Shaping a Nanobody to a Seryl-tRNA Synthetase N-terminal Domain

The surface this nanobody covers is helical and rich in charge, with acidic side chains, a few arginines and small nonpolar patches. It belongs to a serine-tRNA synthetase type 1 N-terminal domain-containing protein from the FCB group of bacteria. Every structure and outcome here is a computed prediction, and none comes from an experiment.

Target: MATKTQIADMLRGRLANVAERGRVLGQALGVRADMAATRRRLRAALADLGEEVHIRLRAGQEQGLAAEVKVRDLQDQVDGLKAELRLQETELRRIMQEGIRRGERPDDGSPLRPDVEGEGGVL

Starting binder: EVQLQASGGGLVQAGGSLRLSCAASRSISGAFSLGWYRQAPGKQRELVASIRNNGRTIYPDSVKGRFAISRDNAENTVYLQMNSLKPEDTAVYYCNTISNASNDFWGQGTQVTVSS

In silico complex, binder last:
């Protein structure tokens, strides 16, 4: 029969697990919100780049297109937003993987599972 | 349009630390996203730190845990604290707005050299 101390310890463990899962979920939602904002700006930057290129091509100004300052600046913006999005995607994957590993940690020293990023490519 | 100028580079031994500064010509309080990039000879420029207007930061695995970006809106300055430096961190470092197209944001940059 469990004592009051054993019951209190069990409840503290369950509360700690809930708090940890809530922390992971909150981190993931924050990164997902950031990614949505990055995607919106990337779409806008791509639209601006496309409009600039379209106008110049319709006017027969394809020579020197890549050297145009406006086109280069828009390409730099697009590249920067893509790089930021890529880092955000990697961070989200890390957060989700960390949450999985902690939820699967054995209580009595059982070996941790190997990373699931191995063969098969389904992650 | 914000003009950003990086400084604070230098020569440091592996395991050492440096703090880079990036002074802005106008208020950065409204800038959506600011970043630090680096470029080593013969390599493409890469983003190594990003800070969003909500304060959230993000880093590639190569520098996570060692580099910390911050912004001080009152000083119109972006910082990059670099700790536990490695020879592979040797590069010219640049700061820029990630979210805005603008002429000549890259400037001179600041050289960081990490000796083994």
């Amino acid at each position: 029969m469990a004592t009051k101390t054993q019951i209190a310890d069990m409840l503290r463990g369950r509360l700690a697990n809930v708090a940890e899962r809530g922390r992971v979920l909150g981190q993931a939602l924050g990164v997902r919100a950031d990614m949505a904002a990055t995607r919106r700006r990337l779409r806008a930057a791509l639209a601006d780049l496309g409009e600039e290129v379209h106008i110049r091509l319709r006017a027969g100004q394809e020579q020197g297109l890549a050297a145009e300052v406006k086109v280069r600046d828009l390409q730099d913006q697009v590249d920067g937003l893509k790089a930021e999005l890529r880092l955000q995607e990697t961070e989200l994957r890390r957060i989700m993987q960390e949450g999985i590993r902690r939820g699967e940690r054995p209580d009595d020293g059982s070996p941790l599972r190997p990373d699931v990023e191995g063969e098969g490519g389904v992650l | 349009e914000v003009q950003l100028q990086a400084s604070g580079g230098g020569l440091v031994q592996a395991g050492g630390s440096l703090r880079l500064s990036c002074a802005a010509s106008r208020s950065i309080s409204g800038a959506f996203s600011l970043g630090w990039y680096r470029q080593a000879p013969g390599k493409q420029r890469e983003l190594v730190a990003s800070i969003r207007n909500n304060g959230r930061t993000i880093y590639p695995d190569s520098v996570k845990g060692r580099f910390a970006i911050s912004r001080d809106n009152a000083e119109n300055t972006v910082y990059l604290q670099m700790n536990s430096l490695k020879p592979e961190d040797t590069a010219v470092y640049y700061c820029n707005t990630i979210s805005n197209a603008s002429n000549d944001f890259w400037g001179q940059g600041t050289q960081v050299t990490v000796s083994s």

Residues are numbered sequentially along each chain, without an antibody numbering scheme. Substitutions are always in the binder. Each step is compared with the reference, the best design so far, which is initially the starting binder.

Q: In CDR3, N100 grazes target Q77 and S102 grazes target D73. What is the expected affinity change for N100→P/S102→G?

A: A large decrease. The variant has no reliable modelled placement. Such light contacts hardly explain this, but proline restricts a backbone and glycine loosens it, so the loop may change shape. The reference stays.

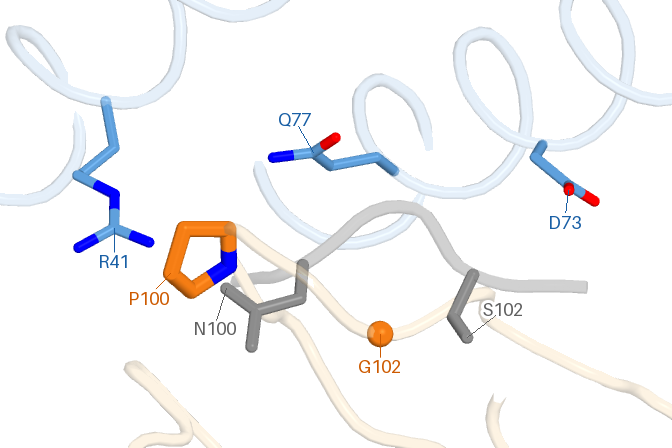
N100→P/S102→G near target R41, D73 and Q77, with old side chains gray, new ones orange and target residues blue. The close-ups each come from a single predicted structure, whose polar contacts are dashed; the discussion ignores those that don't recur across predictions.

Q: N54 in CDR2 hydrogen-bonds to target D34, while D104 in CDR3 has no lasting contact. Is N54→G/D104→N predicted to enhance binding?

A: Yes, and it becomes the reference. N104 lies against target D73 and hydrogen-bonds to it. G54 makes no lasting contact, and binder A101 loses its contact with D73 and its backbone bond to target Q77. Replacing a negative charge with a hydrogen-bond donor beside an acidic patch plausibly outweighs these losses, though neither substitution is tested alone.

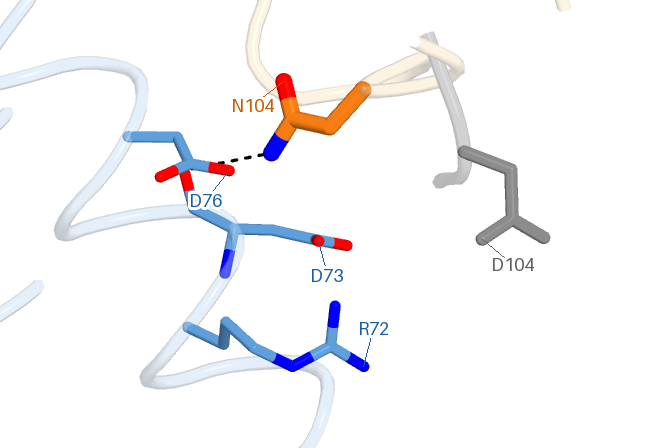
D104→N, superimposed, with target R72, D73 and D76.

Q: F32 in CDR1 rests on target A37 and R41. R52 in CDR2 lies along target D34, hydrogen-bonds to its backbone and to T38, and forms a salt bridge with E84. Should F32→Y/R52→N go into affinity maturation?

A: No; it is predicted to undermine binding. Y32 keeps the old packing, but N52 only hydrogen-bonds to D34, and binder S99 loses its backbone bond to target Q77. Tyrosine seems to offer nothing in exchange for the arginine's lost contacts.

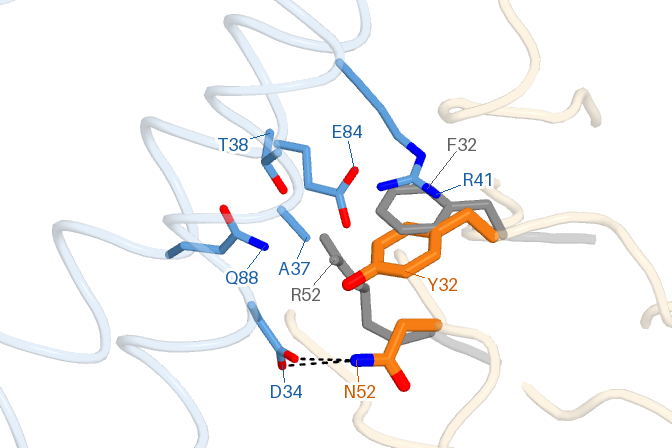
F32→Y/R52→N with target D34, T38, R41 and E84.

Q: F32 rests on target A37 and R41, and Y59 in CDR2 brushes target L87. What affinity change is expected for F32→Y/Y59→H?

A: A decrease. Y32 keeps its packing and adds hydrogen bonding to target T38, while H59 makes no lasting contact. The contacts do not explain the decline, and either substitution could be responsible. Neither is kept.

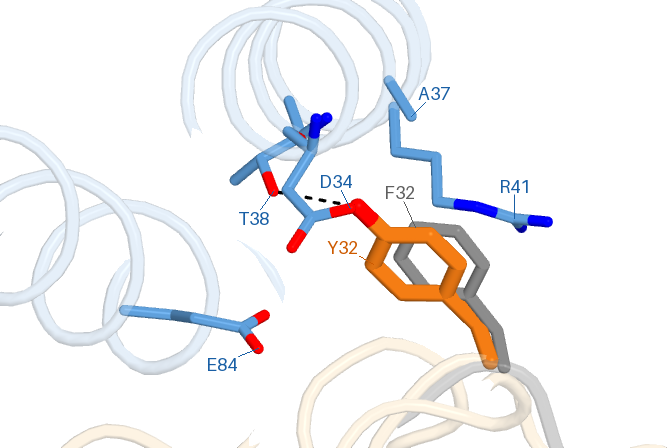
F32→Y with target A37, T38 and R41.

Q: R56 in CDR2 lies against target G30 and forms a salt bridge with D34; Y59 brushes target L87. Does R56→M/Y59→F enhance modelled binding?

A: No, it reduces it. M56 touches D34 but cannot pair with its charge, and F59 still only brushes L87. Binder N104 gains contact with target D76, but the lost salt bridge probably matters more.

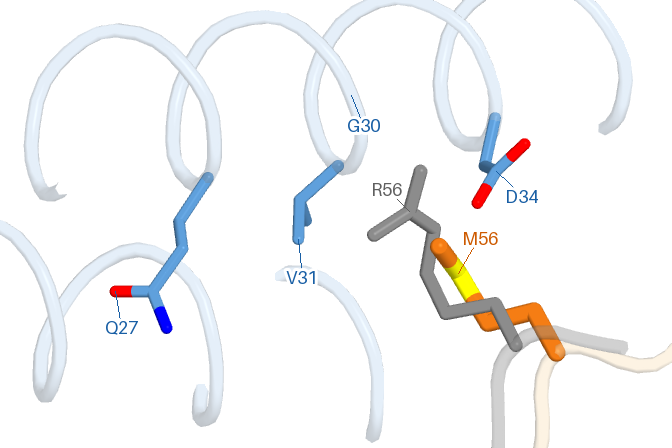
R56→M with target G30, V31 and D34.

Q: S50 in CDR2 hydrogen-bonds to target E84, and I98 in CDR3 nestles against target G80, L81 and E84. Should S50→R/I98→F be carried forward?

A: No; predicted binding falls sharply, and the binder cannot be placed with confidence. Both new side chains are larger and sit near E84, so crowding is a reasonable guess.

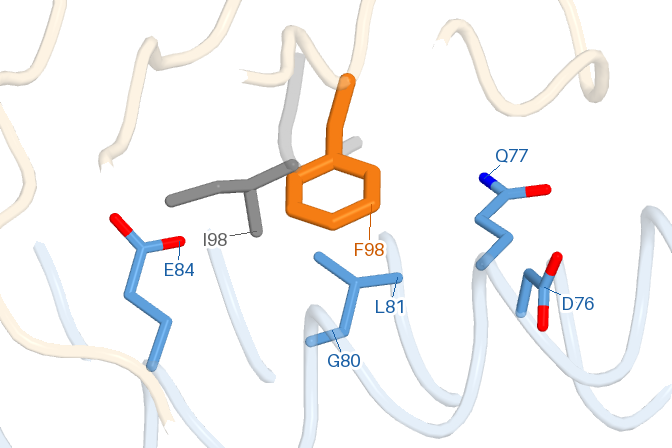
I98→F, superimposed, with target G80, L81 and E84.

Q: S33 in CDR1 hydrogen-bonds to target E84, and N104 touches and hydrogen-bonds to target D73. What is the expected affinity change for S33→H/N104→V?

A: A large decrease. H33 still bonds to E84, but V104 leaves D73 for target Q77. Binder S99, N100 and S102 gain hydrogen bonds to target R41, while S99 loses its bond to Q77 and I98 loses G80 and E84. Valine's side chain cannot hydrogen-bond, and the loop appears to rearrange, although the bulkier H33 may contribute.

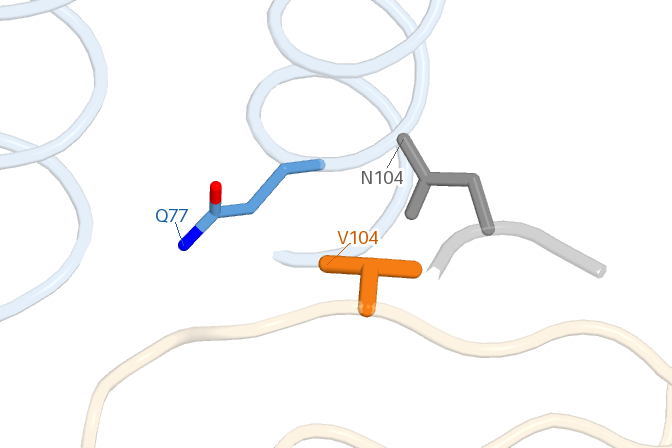
N104→V, superimposed, with target Q77.

Q: R52 links target D34, T38 and E84, while I58 in CDR2 lies across target L87, Q88 and E91. Is R52→K/I58→M predicted to enhance binding?

A: No, binding is about the same, so the reference stays. The binder shifts, K52 keeps only the E84 salt bridge, and M58 adds target V31 to the old contacts. Binder F32 reaches target T38 and N100 bonds to R41, but I98 loses E84 and S99 its bond to Q77. Gains and losses seem to cancel.

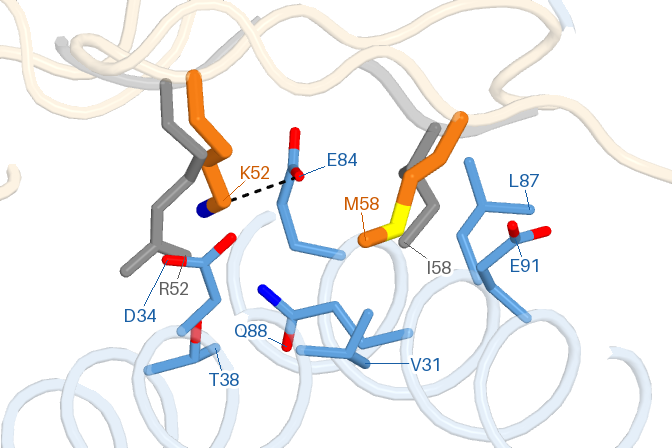
R52→K/I58→M with target V31, D34, E84, L87 and E91.

Q: F32 rests on target A37 and R41, and Y59 brushes target L87. Should F32→L/Y59→I go into affinity maturation?

A: No; it is predicted to undermine binding severely, and no dependable arrangement emerges. Both positions lose an aromatic ring. A flat ring may suit the face of R41 better than leucine does, but no contacts are available to confirm this.

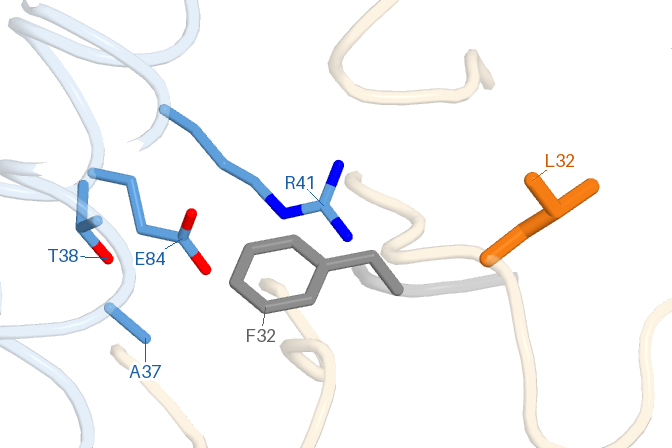
F32→L, superimposed, with target A37, T38 and R41.

Q: R56 touches target G30 and pairs with D34, while I98 sits against target G80, L81 and E84. What affinity change is expected for R56→T/I98→N?

A: A decrease. T56 only grazes D34, and N98 only skims target Q77, G80, L81 and E84. A salt bridge and a snug nonpolar contact disappear together, and either loss could account for the result.

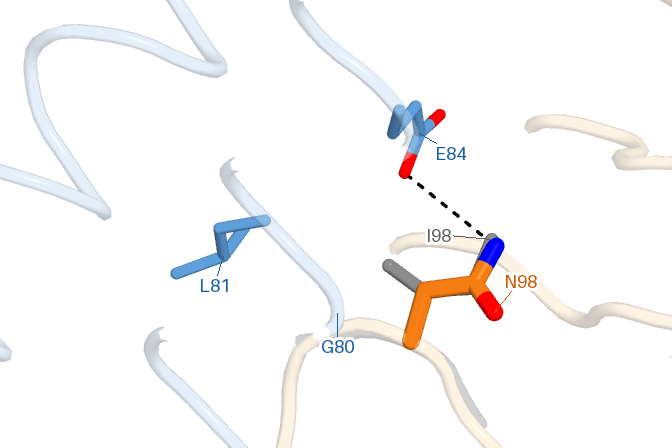
I98→N with target G80, L81 and E84.

Q: F32 rests on target A37 and R41, and R52 links target D34, T38 and E84. Does F32→D/R52→Y enhance predicted binding?

A: No, it greatly reduces it. D32 forms a salt bridge with R41, and Y52 touches D34 and E84 while hydrogen-bonding to E84 and target Q88. However, the binder shifts: its S33 loses the bond to E84, its L47 leaves target A83, and its I98 leaves G80. The new polar contacts apparently cannot repay the lost packing and a more negative charge facing an acidic surface.

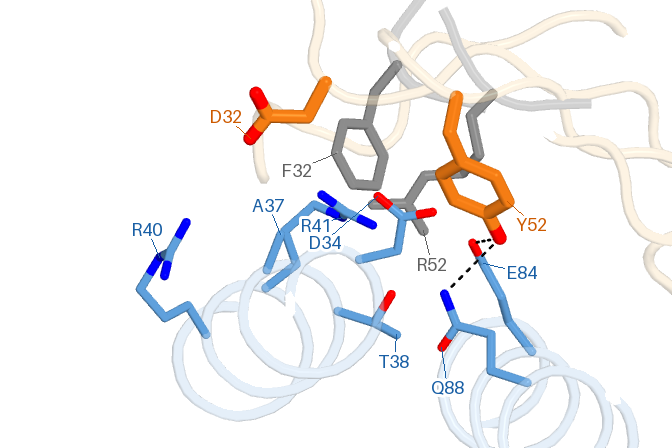
F32→D/R52→Y with target D34, R41, E84 and Q88.

Q: R52 contacts target D34, T38 and E84; R56 contacts target G30 and D34. Should R52→H/R56→L be carried forward?

A: No; predicted binding drops steeply, and the binder's position becomes uncertain. Removing both arginines probably leaves this acidic area without a positive partner, since histidine is mostly neutral.

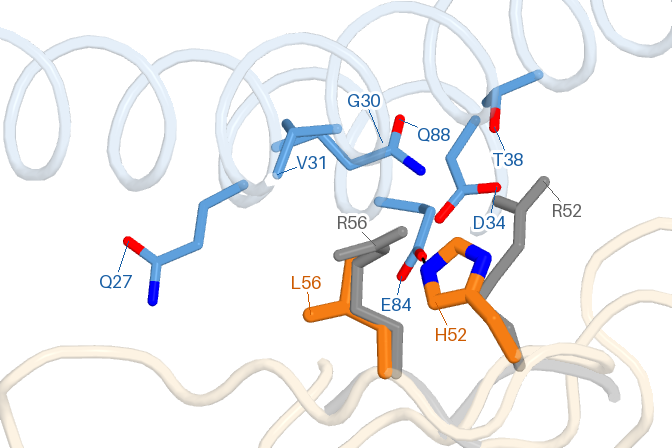
R52→H/R56→L with target G30, D34, T38 and E84.

Q: I58 lies across target L87, Q88 and E91, and the backbone of S99 in CDR3 hydrogen-bonds to target Q77. What is the expected affinity change for I58→L/S99→G?

A: An increase, making this the reference. L58 keeps the same partners, the G99 backbone bonds to target R41 as well as Q77, and binder F32 gains contact with target T38 and L81. Glycine may let the loops settle closer, although leucine's different shape could also help.

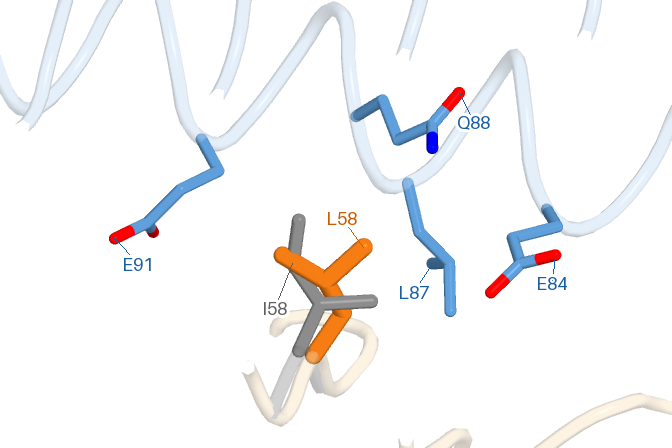
I58→L with target L87, Q88 and E91.

Q: F32 now rests on target A37, T38, R41 and L81. R52 touches D34 and hydrogen-bonds to its backbone and T38, but no longer bridges to E84. Is F32→H/R52→N predicted to enhance binding?

A: Yes, and it becomes the reference. H32 stays against R41 and hydrogen-bonds to R41 and E84, while N52 bonds to D34. In CDR3, the S102 and N103 backbones bond to target D73, and N104 bonds to R72. Binder L47 and S50 lose contact with E84. R52→N fared worse alongside Y32, so the difference may lie in histidine's compact polar ring, or in a reference where R52 has less to lose.

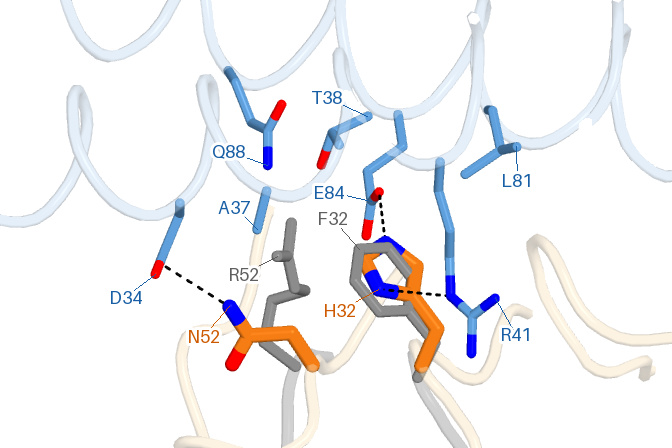
F32→H/R52→N with target D34, T38, R41 and E84.

Q: G99 now only skims target R41, Q77 and L81, and the S102 backbone hydrogen-bonds to target D73. Should G99→L/S102→K go into affinity maturation?

A: No; it is predicted to undermine binding heavily. L99 presses against R41 and L81, K102 makes no lasting contact, and binder H32 loses its hold on R41 and E84. Leucine probably intrudes on the space the histidine needs.

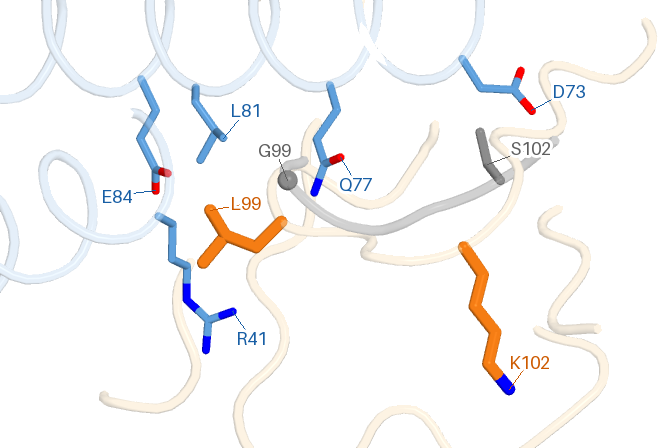
G99→L/S102→K with target R41, D73, L81 and E84.

Q: Y59 brushes target L87, and I98 sits against target G80, L81 and E84. What affinity change is expected for Y59→V/I98→V?

A: A decrease. V59 still brushes L87, but the shorter V98 no longer reaches L81. Binder G99 regains a backbone bond to target Q77, while H32 loses its bond to E84, and S102 and N103 lose theirs to D73. Isoleucine's extra carbon may help seat CDR3, though losing Y59 could also matter.

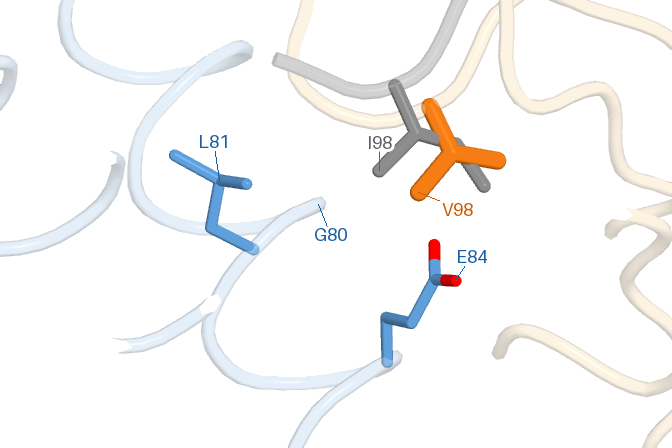
I98→V with target G80, L81 and E84.

The best design overall combines N54→G/D104→N, I58→L/S99→G and F32→H/R52→N. It has a confidently modelled interface and is predicted to bind far better than the starting binder.

Best design: EVQLQASGGGLVQAGGSLRLSCAASRSISGAHSLGWYRQAPGKQRELVASINNGGRTLYPDSVKGRFAISRDNAENTVYLQMNSLKPEDTAVYYCNTIGNASNNFWGQGTQVTVSS

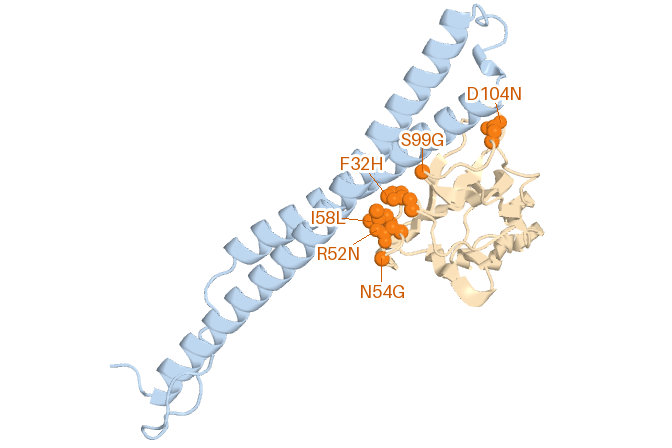
The whole final complex, with the target pale blue, the binder pale orange and side chains that differ from the start as orange spheres.

Because substitutions come in pairs, what this target wants from each position remains an inference. The predictions favor a compact ring at binder position 32 against target R41, with histidine also reaching E84, alongside S33. Target D34 suits arginine at 56, with asparagine workable at 52 in the H32 design. Isoleucine at 98 fits the G80 and L81 patch, and glycine at 99 leaves room beside it. Leucine at 58 covers L87, Q88 and E91, supported by framework L47 and P60 on L87 and by K64 pairing with E91. Target R72, D73 and D76 favor neutral hydrogen-bonding partners: N104, the neighboring CDR3 backbone and framework W106.

The predictions argue against added bulk at 33, 50, 98 or 99, a smaller residue at 98, proline at 100, an acidic or aliphatic residue at 32 or 104, tyrosine at 32, and loss of R56. Every variant replacing Y59 also fares worse, despite its faint contact. New hydrogen bonds and salt bridges are not favored when they cost the packing that seats the loops.